# Nanobody variants against a TusA family sulfurtransferase

The starting design is a 120-residue nanobody that sits against a largely helical face of its target, a TusA family sulfurtransferase from Acidianus. All structures and outcomes described here come from computation, not from measurement.

Target sequence: MEELNLVSLECPEPFLKVSAKIMEIKGGEQLKVLYKDPKCDEMLLQLMDLANCQVLQHEEKDGVFTLIIEKKGEKKKVDLSDFTGC

Starting design: QLQLVESGGGLVQPGGSLRLSCEASGFTFSEDPLAWYRQAPGKQRELVAFINPFLFTFYADSVKGRFTISRDNAKNTVYLQMNSLRPEDTAIYYCAKISADEFSESGNYWGKGTPVTVSS

This is the structural model for those sequences.
């Protein structure tokens, strides 16, 4: 399971980095993300819905969020009209 | 050889509009998050707009409602439509392909920049 430690980054940078990483991983692969800032937490949860990622763990402790996700199925190409998330 | 080339910058009056373009060569955008940044004289580079492959968009508060990011994957191009331009929008505008690197901007691919001046 790959881990991204983004705690040192300010919003929206964690969201940008996770967006790039999700495109690189394959269906069935898992990703652990550490970050702060509740605004980024909201953005990341919306991204999981849009990208067809299952949230396996989502917790906050001492101002640090932990998000563990699994990418579902095969990677889908996204075009202007063909998007399967939420 | 990988390149990002911005175009469409120039001198425009306040209240005017410009459309910036960023064309990739040597690779394709279709699965990459893409962003526009800008840097005004004496200021740090700032994120202006972002679009990911899932068509999720983000805009800095200073440009929200005035700027629109879009992409044309067939032309390997990302656009920034800038409306209701203000003197504060004067900057060099950079296109970027966002890296998954957790610690820096060093993995991003940056264009050369296109200058935009908003002045009467």
């Amino acid at each position: 399971m790959e881990e991204l430690n983004l705690v040192s980054l300010e919003c929206p940078e964690p969201f940008l980095k996770v967006s790039a990483k999700i495109m690189e991983i394959k269906g069935g692969e898992q990703l652990k993300v550490l970050y702060k800032d509740p605004k980024c937490d909201e953005m990341l949860l919306q991204l999981m819905d849009l990208a067809n990622c299952q949230v396996l763990q989502h917790e906050e402790k001492d101002g640090v969020f932990t998000l563990i996700i699994e990418k579902k199925g095969e990677k889908k190409k996204v075009d202007l009209s063909d998007f399967t998330g939420c | 050889q990988l390149q990002l080339v911005e175009s469409g910058g120039g001198l425009v009056q306040p209240g005017g509009s410009l459309r910036l373009s960023c064309e990739a060569s040597g690779f394709t955008f279709s699965e990459d998050p893409l962003a526009w940044y800008r840097q005004a004289p004496g200021k740090q580079r700032e994120l202006v707009a972002f679009i990911n492959p899932f068509l999720f968009t983000f805009y800095a508060d200073s440009v929200k409602g005035r700027f629109t990011i879009s992409r044309d994957n067939a032309k390997n191009t990302v656009y920034l439509q800038m409306n209701s331009l203000r003197p504060e929008d004067t900057a060099i505008y950079y296109c970027a392909k966002i890296s998954a690197d957790e610690f820096s901007e060093s993995g991003n691919y940056w264009g050369k920049g296109t200058p935009v001046t908003v002045s009467s």

Residues are numbered sequentially along each chain, not by an antibody scheme. The binder's CDR2 lays F50, P53, F54, F56 and F58 over a nonpolar target surface that includes P12, F15, L16, M23, M43 and L50. Its CDR3 makes backbone hydrogen bonds to target K17 and reaches the strand at L4 and N5. Binder P33 in CDR1 and L47 in the framework add further packing. Each mutant is made from the running best and compared with it.

## 1. Mutant S99A

Once S99A is made in CDR3, the binder is predicted to grip the target more tightly than the starting design does. Alanine keeps the backbone hydrogen bond to target K17, so the hydroxyl appears dispensable. The pose shifts: binder D101 and S104 lose their backbone bonds to K17, but D101 forms a salt bridge with it, and binder A100 and E102 reach target E24 and L6, respectively. The benefit probably comes from this resettling. S99A is carried forward.

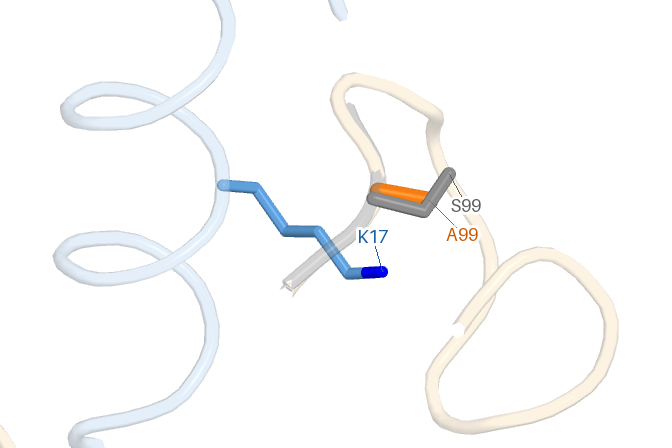
S99A beside target K17, with the old side chain in gray, the new one in orange and the target in blue. These views use one predicted model apiece and draw its polar contacts as dashes; the text counts only contacts that most of the models share.

## 2. Mutant S104G

Once S104G is introduced, the design becomes a tighter binder in the model. This CDR3 serine only grazes target L9, E13 and K17, whereas glycine makes a backbone hydrogen bond to K17. That bond may outweigh the costs: binder F103 loses its own bond to K17, binder F54 leaves target L50, and binder E105 approaches the like charge of target E13. S104G joins the running best.

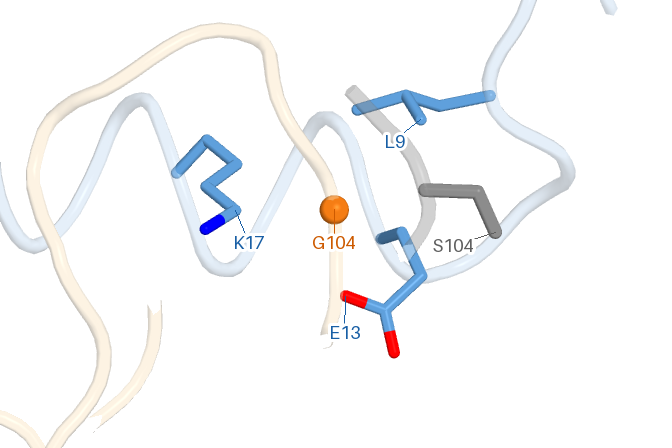
S104G with target L9, E13 and K17.

## 3. Mutant F50M

With F50M, the modelled binder appears to hold the target less tightly. The CDR2 phenylalanine covers target F15, L16 and S19, while methionine retains only F15 and L16. Binder P33, F54 and F56 also lose some packing, suggesting that the rigid ring helps seat its neighbours on the target helices. F50 stays.

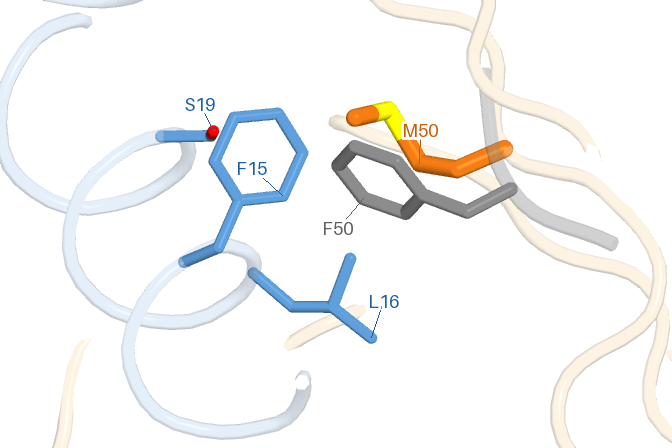
F50M with target F15, L16 and S19.

## 4. Mutant L55G

The predicted interaction of the L55G mutant loses strength against the running best. Leucine in CDR2 rests against L80 near the target's C terminus, whereas glycine scarcely reaches V78 and L80. The loss of a hydrophobic contact is a likely cause, and glycine may also loosen the loop. L55 is retained.

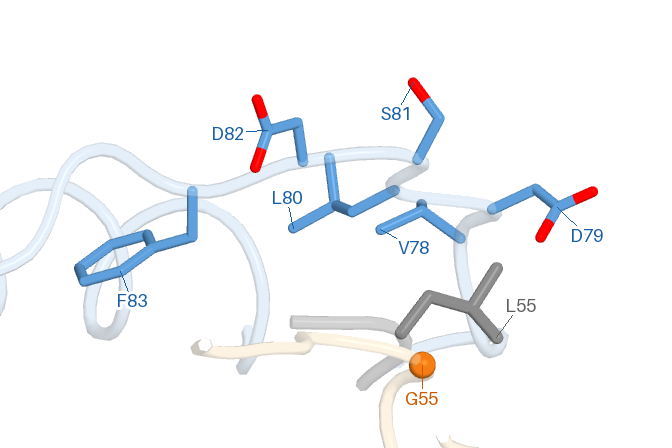
L55G beside the target segment from V78 to F83.

## 5. Mutant F56V and E102L

With F56V and E102L, computed binding comes out far weaker than for the running best. Beforehand, F56 in CDR2 contacts target F15, Q46 and L50, while E102 in CDR3 lies along target L4, N5 and L6 and hydrogen-bonds to the N5 backbone. The mutant cannot be placed reliably on the target, so its contacts are unknown, and this result alone cannot divide the blame. Neither mutation is kept.

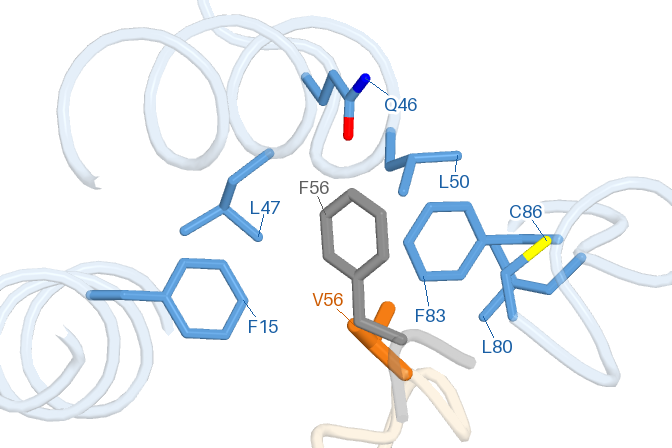
F56V with target residues including F15, Q46, L47 and L50.

## 6. Mutant F56M

When F56M is tried, binding to the target rises, according to the model. Methionine preserves the contacts with target F15, Q46 and L50 and adds target L47. Binder F54 also regains target L50, although binder Y37 loses a hydrogen bond to target E13. A flexible, unbranched side chain seems to fit between these helical residues better than a flat ring. F56M is carried forward.

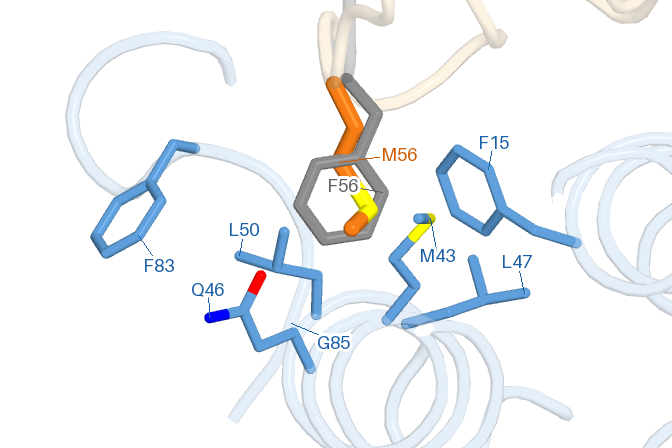
F56M with target residues including F15, Q46, L47 and L50.

## 7. Mutant D101W and G104Y

Once D101W and G104Y are made in CDR3, the binder is expected to grip the target more loosely than the running best does. Tryptophan replaces the salt bridge to target K17 with a glancing contact. Tyrosine loses glycine's backbone bond to the same lysine and finds no lasting partner. Either loss could account for the decline, and both mutations are dropped.

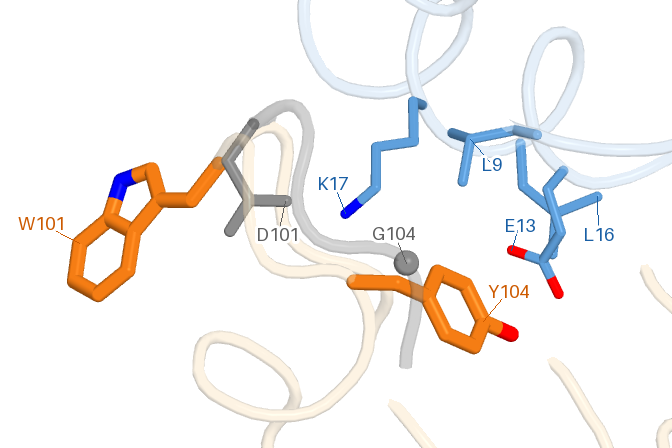
D101W and G104Y with target L9, E13, L16 and K17.

## 8. Mutant D32L and G104S

Once D32L and G104S are introduced, the design is predicted to become a tighter binder. The restored serine keeps the backbone bond to target K17 and now also hydrogen-bonds to target E13. Binder F103 recovers its bond to K17 as binder N108 loses one. Position 32 in CDR1 makes no stable target contact as either residue.

Because glycine earlier outranked serine, the preference at 104 may depend on its surroundings, or D32L may help indirectly. Neither mutation can be credited alone, and both are carried forward.

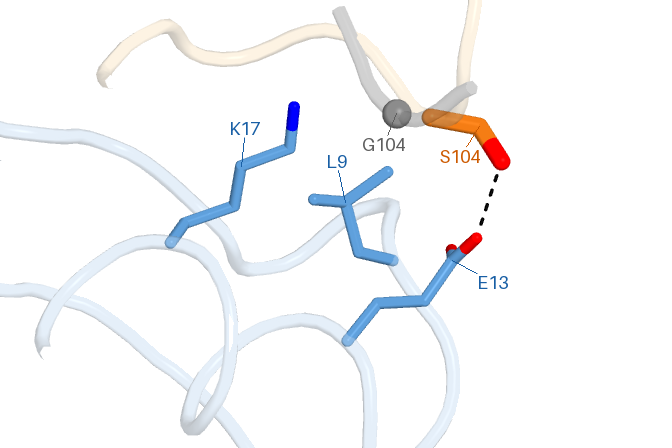
G104S with target L9, E13 and K17.

## 9. Mutant N52Q

With N52Q, the binder appears in the model to bind far less tightly. The CDR2 asparagine touches and hydrogen-bonds to target S19. Glutamine does both and also reaches the S19 backbone and target M23. However, the pose shifts, separating binder F54 from target L47 and L50, and binder E31 from M23. The extra methylene plausibly buys local contacts at the expense of wider hydrophobic packing. N52 stays.

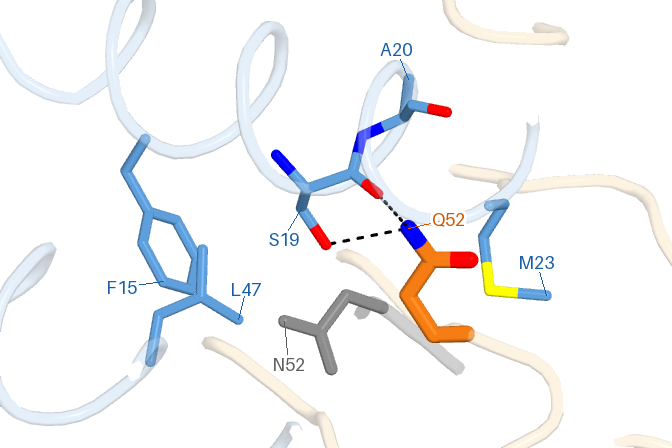
N52Q with target residues including S19 and M23.

## 10. Mutant N108W

The computed interaction of the N108W mutant is weaker than that of the running best. This CDR3 asparagine only brushes target K17, and tryptophan makes no persistent contact. Elsewhere, binder L47, F58 and I98 lose packing against target P12, M43 and K17, respectively, although binder A100 gains a backbone bond to target E24. The large ring may therefore disturb the fit indirectly. N108 is retained.

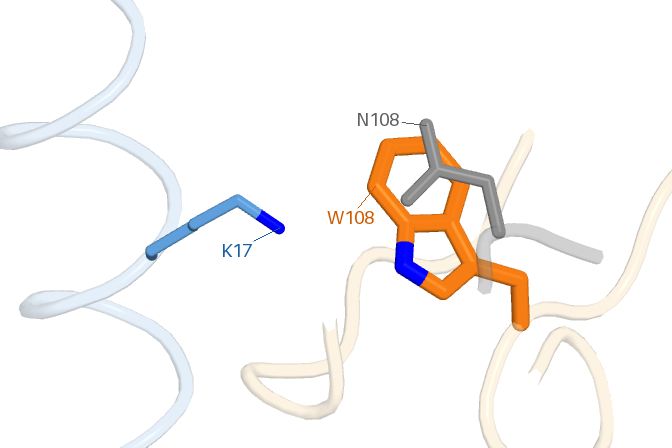
N108W with target K17.

## 11. Mutant E102L

With E102L alone, predicted binding comes out weaker than for the running best. Glutamate spans target L4, N5 and L6 and hydrogen-bonds to the N5 backbone, whereas leucine contacts only L4. Nearby, binder I98, A100 and S104 lose contacts too. A nonpolar side chain probably suits the exposed backbone of this strand poorly. The mutation is set aside.

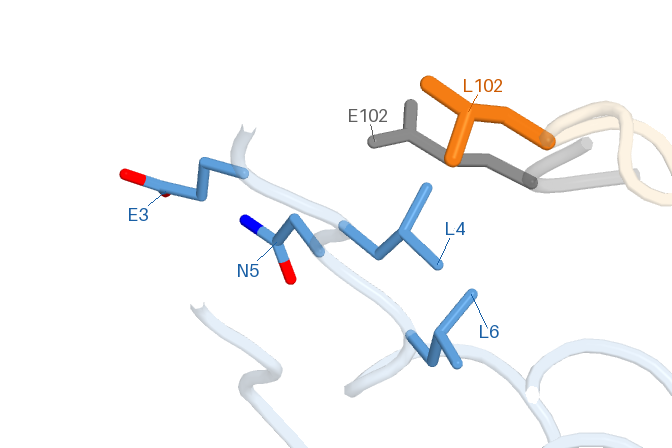
E102L with target E3, L4, N5 and L6.

## 12. Mutant E102F

When E102F is tried, modelled binding drops. Phenylalanine gives up glutamate's contacts along target L4 to L6 and settles against L9 in a target loop. Binder I98 and A99 lose their hold on target K17, suggesting that the new hydrophobic contact comes at the cost of unsettling CDR3. E102 stays.

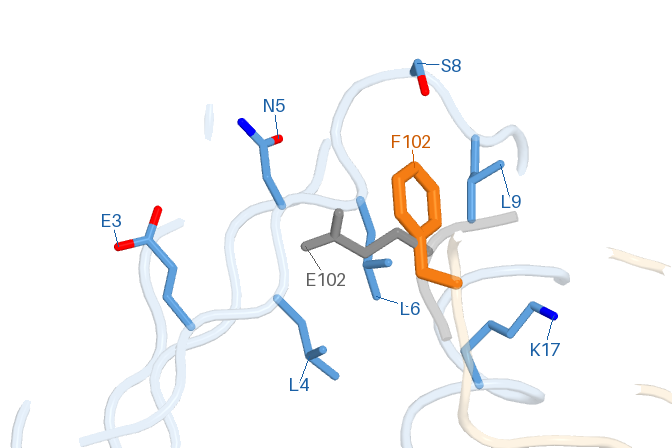
E102F with target residues including L4, N5, L6, L9 and K17.

## 13. Mutant P33Q and M56W

Once P33Q and M56W are made, the binder is predicted to grip the target far more loosely than the running best does. In CDR1, glutamine trades proline's packing against target A20 for hydrogen bonds to target S19 and the L16 backbone. In CDR2, tryptophan keeps target F15, Q46 and L50 but misses target L47. Binder S104 also loses its bond to target K17. Lost proline rigidity, excess bulk at 56 or both could be responsible. Neither mutation is kept.

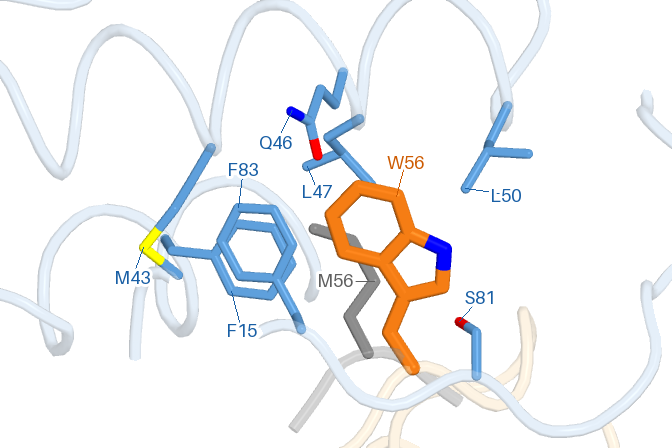
M56W with target residues including F15, Q46, L47 and L50.

## 14. Mutant E102N

Once E102N is introduced, the design is computed to be neither a tighter nor a weaker binder. Asparagine only skims target L4, N5, L6 and L9 and lacks glutamate's bond to the N5 backbone. Neither that bond nor the charge therefore seems essential, and the results for leucine and phenylalanine may instead reflect a cost of nonpolar bulk here. The running best keeps E102.

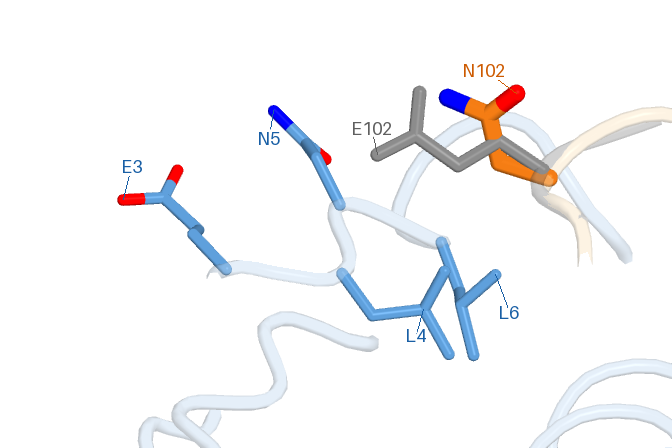
E102N with target E3, L4, N5 and L6.

## 15. Mutant M56V

With M56V, the modelled binder appears to bind less tightly. Methionine reaches target F15, Q46, L47 and L50, but valine meets only F15, and binder F54 also loses target L50. The branched side chain is probably too short to span this patch. M56 is retained.

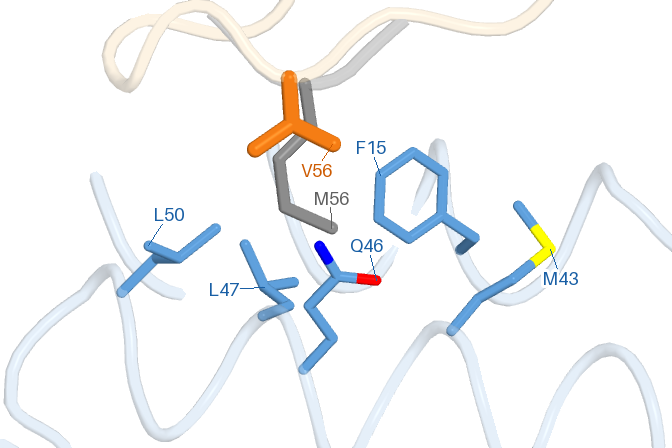
M56V with target F15, M43, Q46, L47 and L50.

## 16. Mutant D101P

The interaction made by the D101P mutant is predicted to lose strength against the running best. Proline contacts target L4 and K17 but cannot replace aspartate's salt bridge. Binder I98 and A99 also lose their contacts with K17, so a constrained backbone may compound the missing charge. D101 stays.

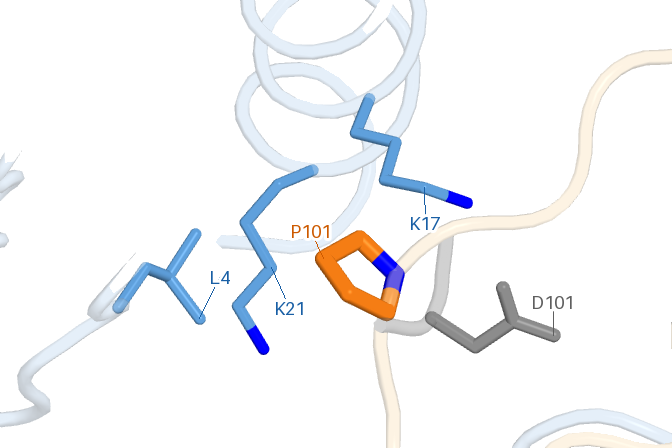
D101P with target L4, K17 and K21, with the old binder laid onto the new pose.

## The best design and what the target wants

The best design overall is mutant 8, which differs from the start by D32L, F56M and S99A, with position 104 back at serine. It is predicted to bind far better than the starting design, and its interface is modelled with confidence.

Final design: QLQLVESGGGLVQPGGSLRLSCEASGFTFSELPLAWYRQAPGKQRELVAFINPFLMTFYADSVKGRFTISRDNAKNTVYLQMNSLRPEDTAIYYCAKIAADEFSESGNYWGKGTPVTVSS

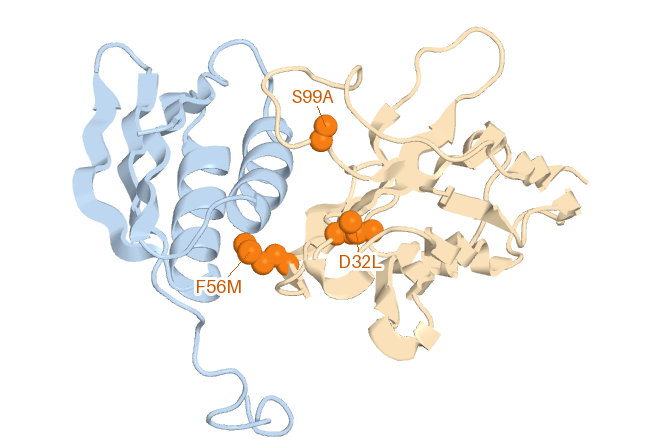
The final complex, with the target in pale blue, the binder in pale orange and side chains that differ from the start as orange spheres.

The predictions favor a closely fitted, hydrophobic CDR2. Binder F50 covers target F15, L16 and S19, with F54 and F58 extending the packing. Leucine is preferred to glycine at 55, and flexible methionine to phenylalanine or valine at 56. Within this patch, target S19 is better served by the short amide of binder N52 than by glutamine.

In CDR3, the predictions favor a loop gathered around target K17, with alanine at 99, aspartate at 101 for the salt bridge, and backbone hydrogen bonds from 99, 103 and 104. Both small residues tried at 104 can supply that bond. Position 102 is best kept polar, as glutamate or asparagine.

The changes to avoid are nonpolar bulk at binder positions 102 and 108, proline at 101, and loss of the ring at 50. Added hydrogen bonds are no guarantee of stronger predicted binding, particularly when the binder shifts and gives up packing on the target helices.